# Minibinder mutations against a YopX domain protein

The target was a YopX protein domain-containing protein from Bacillota.

Target sequence: MFRFIINATGKFHSGSLIYYKEEDSFDFVPSRNADISLLVGYIHIGIDSETMTAQQVWGLYPCEGWVEKTLDIPSFIEGELIVEGDIQPGMTYRLDGSEKWTAKFNSQTGWVCIGESEIIKSDTIIKFAENTIAVINDSKLKSLWLKPELE

Starting minibinder: NKKIFNILDEFLEEALFSVSLAKFKIVKKIARKIRRYVRRGKSVEEIGELIRELAEEVPDNEKLKEIARRVMEEVIREGEEASQ

Here is the predicted structure of the unmutated complex.
Amino acid sequence: MFRFIINATGKFHSGSLIYYKEEDSFDFVPSRNADISLLVGYIHIGIDSETMTAQQVWGLYPCEGWVEKTLDIPSFIEGELIVEGDIQPGMTYRLDGSEKWTAKFNSQTGWVCIGESEIIKSDTIIKFAENTIAVINDSKLKSLWLKPELE
Amino acid sequence: NKKIFNILDEFLEEALFSVSLAKFKIVKKIARKIRRYVRRGKSVEEIGELIRELAEEVPDNEKLKEIARRVMEEVIREGEEASQ
Repeated sequence: MFRFIINATGKFHSGSLIYYKEEDSFDFVPSRNADISLLVGYIHIGIDSETMTAQQVWGLYPCEGWVEKTLDIPSFIEGELIVEGDIQPGMTYRLDGSEKWTAKFNSQTGWVCIGESEIIKSDTIIKFAENTIAVINDSKLKSLWLKPELE
Repeated sequence: NKKIFNILDEFLEEALFSVSLAKFKIVKKIARKIRRYVRRGKSVEEIGELIRELAEEVPDNEKLKEIARRVMEEVIREGEEASQ
């Protein structure tokens, strides 16, 4: 079981989140050292084992299945997303149940939401990297919100 | 191209939990390039070289090598159909 802890530092990992349509893939440039991968559906969250903080997302994620939706980006704080659990360097872990998550896409704004798109008052919303937002409730990840540059 | 991509996805799903994360990142990069080449209509020979590279990254994993062979078989079959 993974727990997600927020440290509201006011800082996030700067860079470019890119979606390459011909390769069906997200990348983050420049890529930061991340020797742990947490698989959320088909998206990897790169985690640095020295800090246990999320660095960036990446992964092969075909856009054909994305469902067009009008999405309102939630208000967010900026900071570190810390991952707690029995996690070791060099390993990939699956977030249980996330393989059932679906992606919703607002083509007018460019935002993609993977997971639960409804936001409630008790949610904490954190931007931990450029155009990369996590929604956390009771130390559990509910969704990822991504605004990639399309290439 | 759907069938080729489905078999490539099968390769990556198997690899994710059977090789190290470092190795998985390498094979995923090659698989992304295979997808790009297939979409661009590159030759069977060009795509086949990438599939060989993919299999060479996992020389001791017979299951992954078999899936790579199935990718190659499908690439050949689609190439033969396209050259009617």

All structures and binding outcomes here were computed, and none was checked by experiment.

## 1. Leu12→Arg + Glu13→Asp

In the binder's first helix, Leu12 grazed target Leu60 and Glu13 formed a salt bridge with target Arg94. Predicted affinity fell sharply, and the starting design remained the baseline. No reliable complex emerged, but a charged arginine may have been a poor neighbor for the nonpolar Leu60.

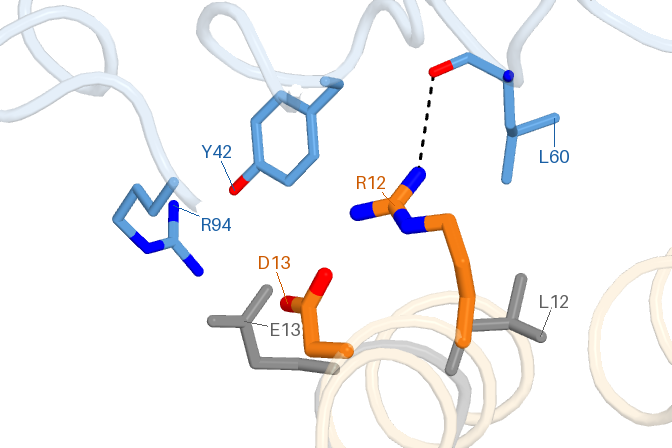
Leu12→Arg + Glu13→Asp near target Tyr42, Leu60 and Arg94, with old side chains gray, new ones orange and target residues blue. Only one of the repeated predictions is pictured each time, with dashes for its possible hydrogen bonds; the discussion ignores those that don't recur across predictions.

## 2. Leu12→Tyr + Glu13→Asp

The same two residues, facing target Leu60 and Arg94, were mutated again. This pair was computed to be favorable and entered the baseline. Tyr12 lay against Leu60 and hydrogen-bonded to its backbone, while Asp13 traded the salt bridge for packing and a hydrogen bond with target Tyr42.

Only position 12 differed from design 1, so tyrosine suited it much better than arginine, probably by combining a nonpolar ring with a hydrogen-bonding tip. Whether Asp13 also helped was unresolved.

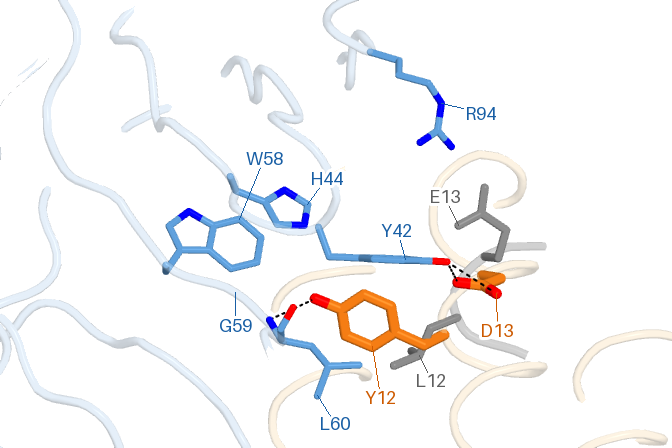
Leu12→Tyr + Glu13→Asp among target residues including Tyr42, Leu60 and Arg94.

## 3. Asp13→Leu + Arg40→His

Binder Asp13 hydrogen-bonded to target Tyr42, and Arg40, in the second helix, paired with the charge of target Glu22. The mutations were computed to be strongly unfavorable. Leu13 still touched Tyr42 but could not hydrogen-bond, and His40 met Glu22 with a hydrogen bond in place of the salt bridge. Either polar loss could have been responsible.

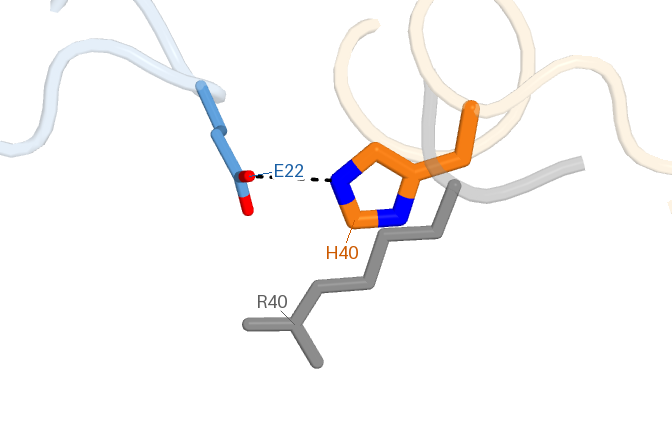
Arg40→His beside target Glu22.

## 4. Lys25→Tyr + Arg36→Leu

In the second helix, Lys25 rested on target Trp58 and hydrogen-bonded to the backbone of target Ala34. Arg36 lay against target Glu22 and Glu23, forming a salt bridge with the latter. A large fall in predicted affinity followed, and the binder could not be placed with confidence. Removing two positive charges plausibly weakened its attraction to an acidic surface.

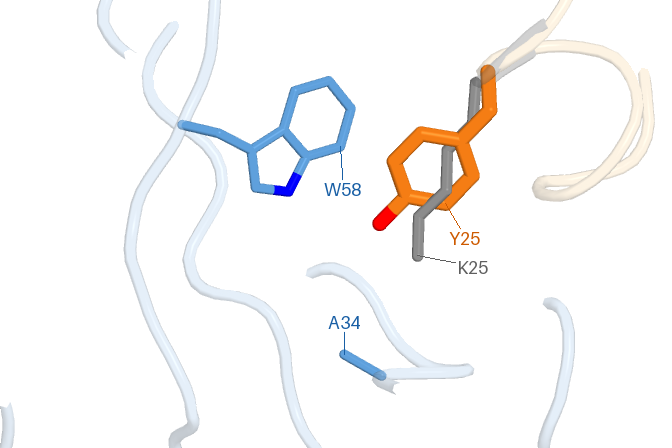
Lys25→Tyr with target Ala34 and Trp58.

## 5. Lys25→Phe + Arg36→Asn

This design again replaced the lysine by target Ala34 and Trp58 and the arginine paired with target Glu23. It was computed to be far less favorable than the baseline and gave no dependable binding mode. Phenylalanine cannot donate lysine's hydrogen bond, and asparagine is short and neutral. Both designs suggested a need for a long, basic side chain at one or both positions.

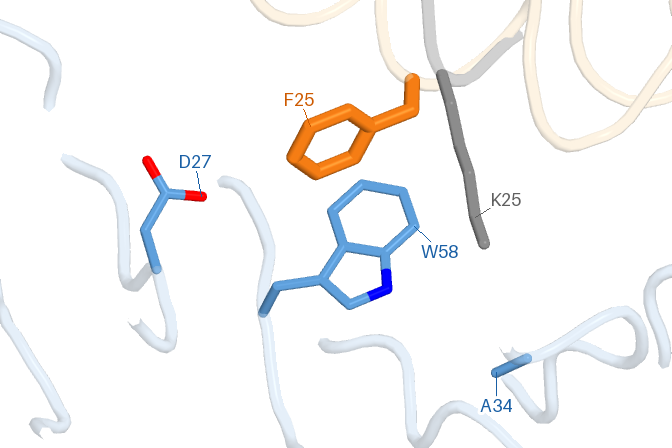
Lys25→Phe with target Asp27, Ala34 and Trp58.

## 6. Arg32→Ala + Arg35→Asn

Along the second helix, Arg32 formed salt bridges with target Glu23 and Asp27, and Arg35 with target Asp24. Predicted affinity fell steeply, leaving the bound arrangement uncertain. Neither replacement had arginine's reach or charge, so this cluster of carboxylates probably lost its partners.

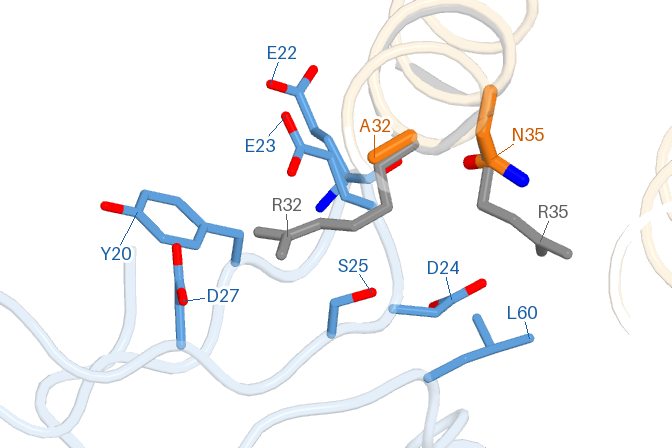
Arg32→Ala + Arg35→Asn, superimposed on the baseline pose, near target Glu23, Asp24, Ser25 and Asp27.

## 7. Asp9→Leu + Phe24→Met

Asp9, in the first helix, only brushed target Leu60, whereas Phe24, in the second, sat against target His44 and Trp58. The pair was computed to be highly unfavorable, with no convincing complex. Flexible methionine may have fitted those aromatic neighbors less well than a flat ring, although the mutation at position 9 could also have contributed.

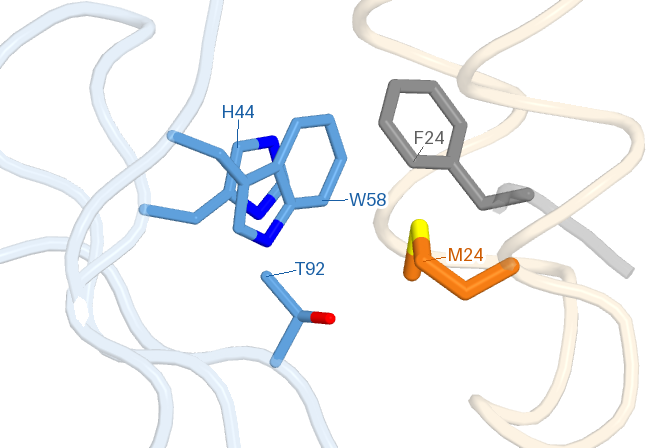
Phe24→Met with target His44, Trp58 and Thr92.

## 8. Tyr12→Thr + Arg39→Asn

Binder Tyr12 engaged target Leu60. Arg39, in the second helix, hydrogen-bonded to the backbone of target Lys21 and Glu22 and formed a salt bridge with target Asp24. Replacing both sent predicted affinity far below the baseline. The model found no secure placement, perhaps because the shorter side chains could not reach those partners.

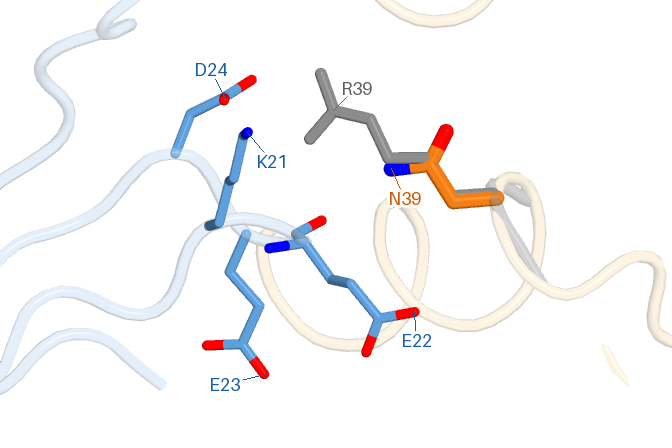
Arg39→Asn, overlaid on the baseline pose, with target Lys21, Glu22, Glu23 and Asp24.

## 9. Leu21→His + Phe24→Val

At the start of the second helix, Leu21 nestled among target Asp35, Ile36, Ser37 and Gly90, sharing a backbone hydrogen bond with Gly90. Binder Phe24 leaned on target His44 and Trp58. The computed result was very unfavorable, and no trustworthy structure emerged. A more polar histidine and a smaller valine probably eroded the hydrophobic packing here.

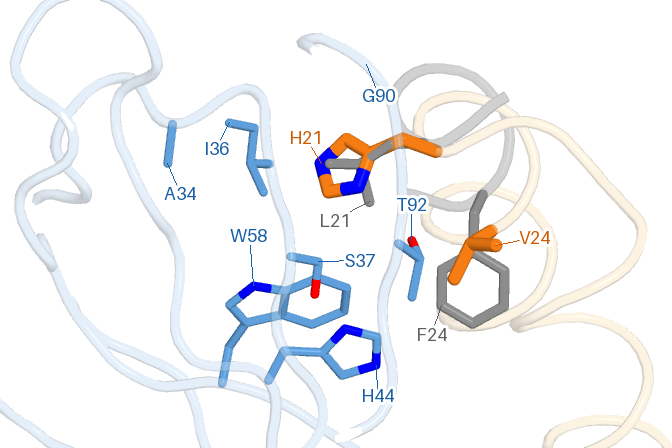
Leu21→His + Phe24→Val among target residues including Ile36, His44, Trp58 and Gly90.

## 10. Ser20→Thr + Phe24→Lys

Ser20, in the loop between the two helices, lay at the fringe of target Gly90, and Phe24 contacted target His44 and Trp58. Predicted affinity fell heavily, with no well-defined complex. Putting a charge in place of the ring was a plausible cause. Every design lacking Phe24 had fared badly, though each carried a second mutation.

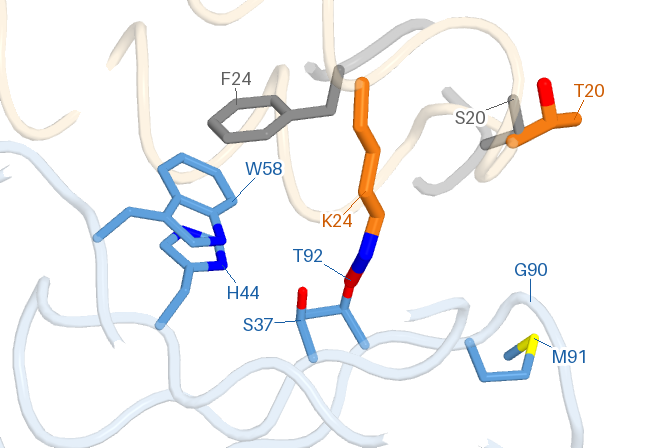
Ser20→Thr + Phe24→Lys near target His44, Trp58 and Gly90.

## 11. Ser20→Pro + Arg39→Lys

Binder Ser20 made only glancing contact with target Gly90, while Arg39 engaged target Lys21, Glu22 and Asp24. Predicted affinity rose, and both mutations joined the baseline.

Lys39 kept the Asp24 salt bridge and the hydrogen bond to the Lys21 backbone, losing the one to Glu22. Pro20 remained marginal to the interface, and binder Arg35 came against target Leu60. These contacts did not clearly explain the gain. Proline may have stiffened the loop while lysine preserved the useful charge.

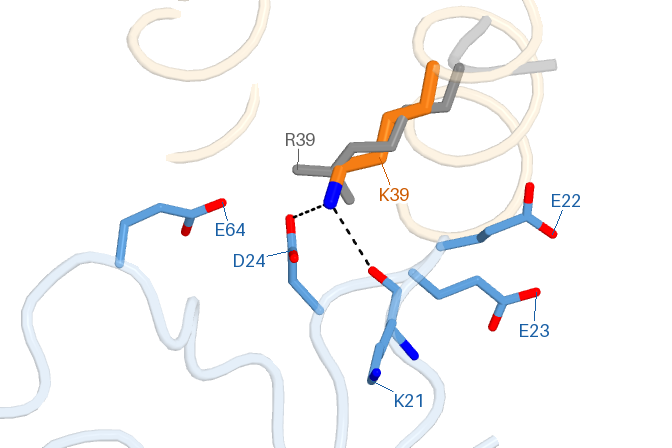
Arg39→Lys with target Lys21, Glu22, Glu23, Asp24 and Glu64.

## 12. Tyr12→Phe + Phe17→Tyr

In the first helix, Tyr12 hydrogen-bonded to the backbone of target Leu60, and Phe17 lay against target Leu39, Thr92 and Arg94. Removing one hydroxyl and adding another was computed to be strongly unfavorable. The binder's position became uncertain. Phe12 could not make tyrosine's hydrogen bond, and Tyr17 may have pushed a polar group into a snug site; either might account for the loss.

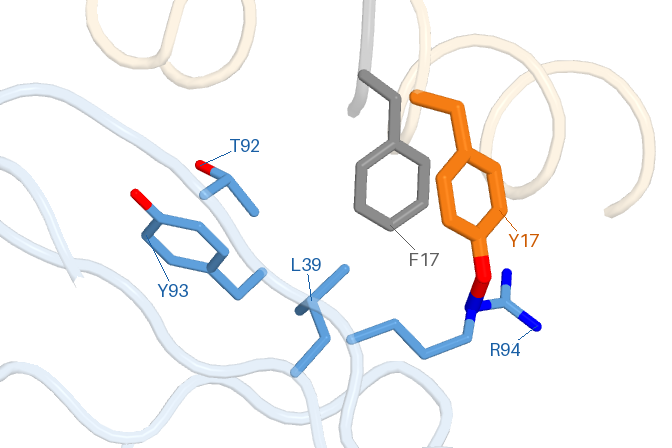
Phe17→Tyr with target Leu39, Thr92, Tyr93 and Arg94.

## 13. Pro20→Gly + Leu21→Pro

Binder Pro20 skimmed target Gly90. Leu21 hydrogen-bonded to that residue's backbone and also contacted target Asp35, Ile36, Ser37 and Met91. There was a large fall in predicted affinity. Pro21 retained much of the packing but, lacking an amide hydrogen, lost the Gly90 bond. Binder Tyr12 and Lys25 also lost their hydrogen bonds to the target backbone. A looser glycine loop may have added to the cost.

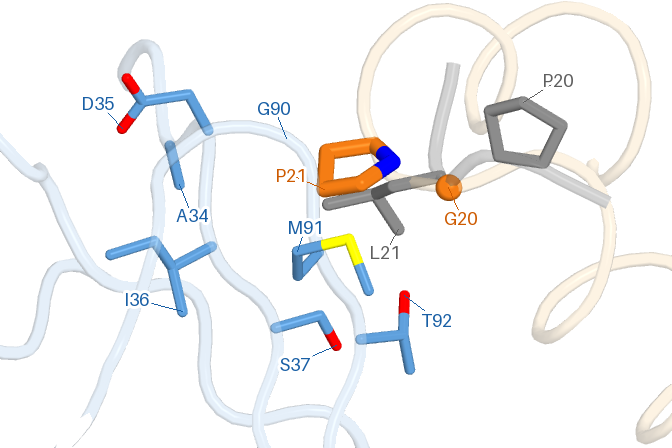
Pro20→Gly + Leu21→Pro near target Asp35, Ile36, Ser37, Gly90 and Met91.

## 14. Asn1→Met + Lys28→Tyr

The binder's N-terminal Asn1 had no lasting contact with the target, and Lys28, in the second helix, rested on target Trp58. The pair was computed to be favorable and was carried into the baseline.

Tyr28 spread across target Ser25, Trp58, Gly59 and Leu60 and hydrogen-bonded to the backbone of target Phe26 and Gly59. Binder Leu16, Leu21 and Phe24 gained packing too. Since Met1 made no persistent contact, the tyrosine was the likelier contributor, perhaps filling space that lysine had left open, but it was never tested alone.

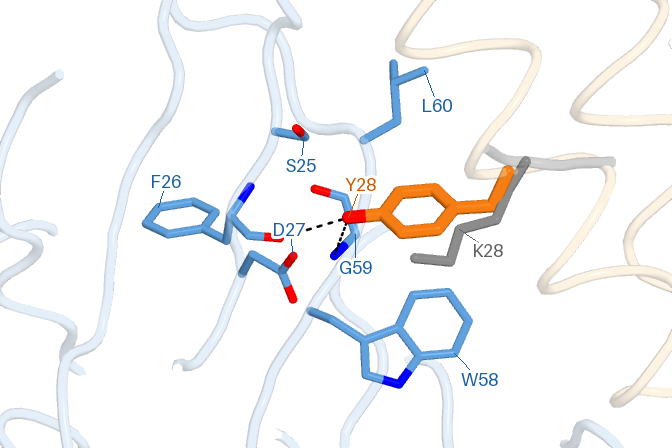
Lys28→Tyr with target Ser25, Phe26, Asp27, Trp58, Gly59 and Leu60.

## 15. Leu21→Ala + Arg35→Gln

Binder Leu21 now occupied a site lined by target Asp35, Ile36, Ser37, Trp58, Gly90 and Met91. Arg35 paired with target Asp24 and touched target Leu60. Predicted affinity fell a long way. Ala21 kept the backbone hydrogen bond but packed only against Ile36, and Gln35 found no stable partner. Lost nonpolar bulk, the lost salt bridge or both probably lay behind the result.

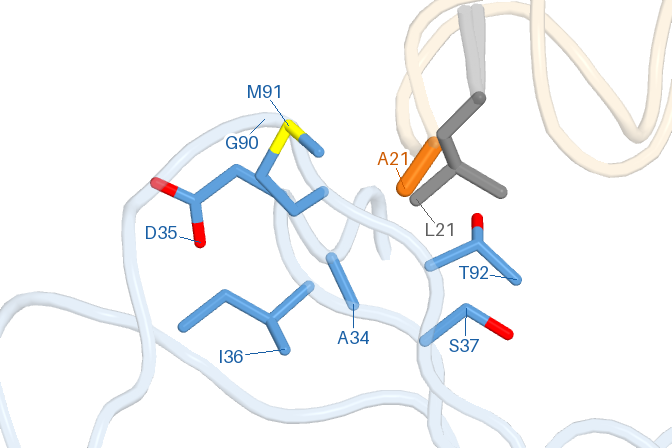
Leu21→Ala near target Asp35, Ile36, Ser37, Gly90 and Met91.

## 16. Leu21→Ile + Arg36→Trp

Leu21 filled the same site, while binder Arg36 had a salt bridge with target Glu23 and a backbone hydrogen bond with target Glu22. These mutations were computed to be highly unfavorable. Ile21 held the bond to target Gly90 but lost target Ile36 and Met91, suggesting that branching mattered as well as size. Trp36 touched both glutamates but made neither polar interaction, which could equally have explained the outcome.

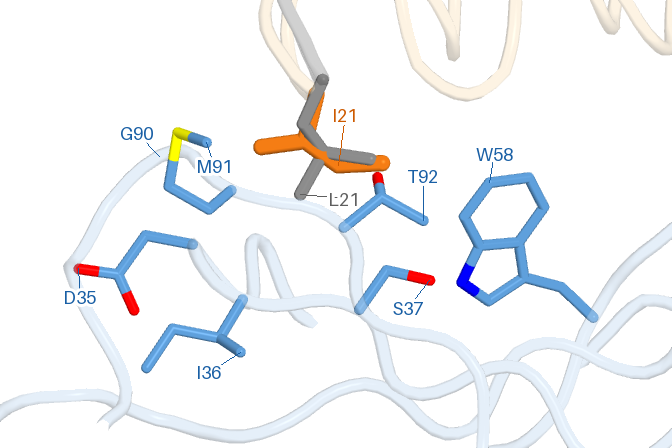
Leu21→Ile near target Ile36, Trp58, Gly90 and Met91.

## What the predictions favored

Design 14 was the best overall, with predicted affinity far above the start and a confidently modelled interface. It carried Asn1→Met + Leu12→Tyr + Glu13→Asp + Ser20→Pro + Lys28→Tyr + Arg39→Lys.

Final sequence: MKKIFNILDEFYDEALFSVPLAKFKIVYKIARKIRRYVKRGKSVEEIGELIRELAEEVPDNEKLKEIARRVMEEVIREGEEASQ

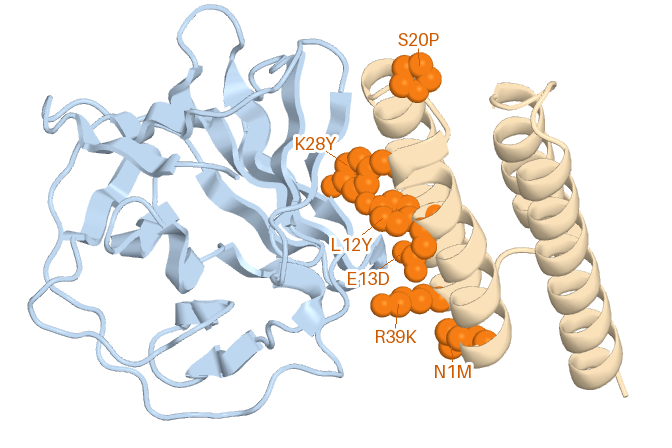
The final complex, with the target pale blue, the binder pale orange and side chains that differ from the start as orange spheres.

The predictions favored a nonpolar and aromatic core on the binder: Leu21 between target Ile36 and Met91 with its backbone bonded to target Gly90, Phe24 against target His44 and Trp58, and Leu16 and Phe17 on target Leu39. Tyrosines suited positions 12 and 28 near target Leu60, where backbone hydrogen bonds were within reach. Asp13 beside target Tyr42 and proline in the loop were compatible with this arrangement.

They also favored long, positive side chains along the second helix. Arg32, Arg35, Arg36, Lys39 and Arg40 faced the acidic patch of target Glu22, Glu23, Asp24 and Asp27, while Lys25 reached the backbone of target Ala34.

The predictions argued against neutralizing those charges, replacing Leu21 or Phe24, or putting a basic or small residue at position 12. Even conservative swaps among the first helix's aromatic rings looked risky. Because mutations always came in pairs, most of these single-position preferences remained inferences.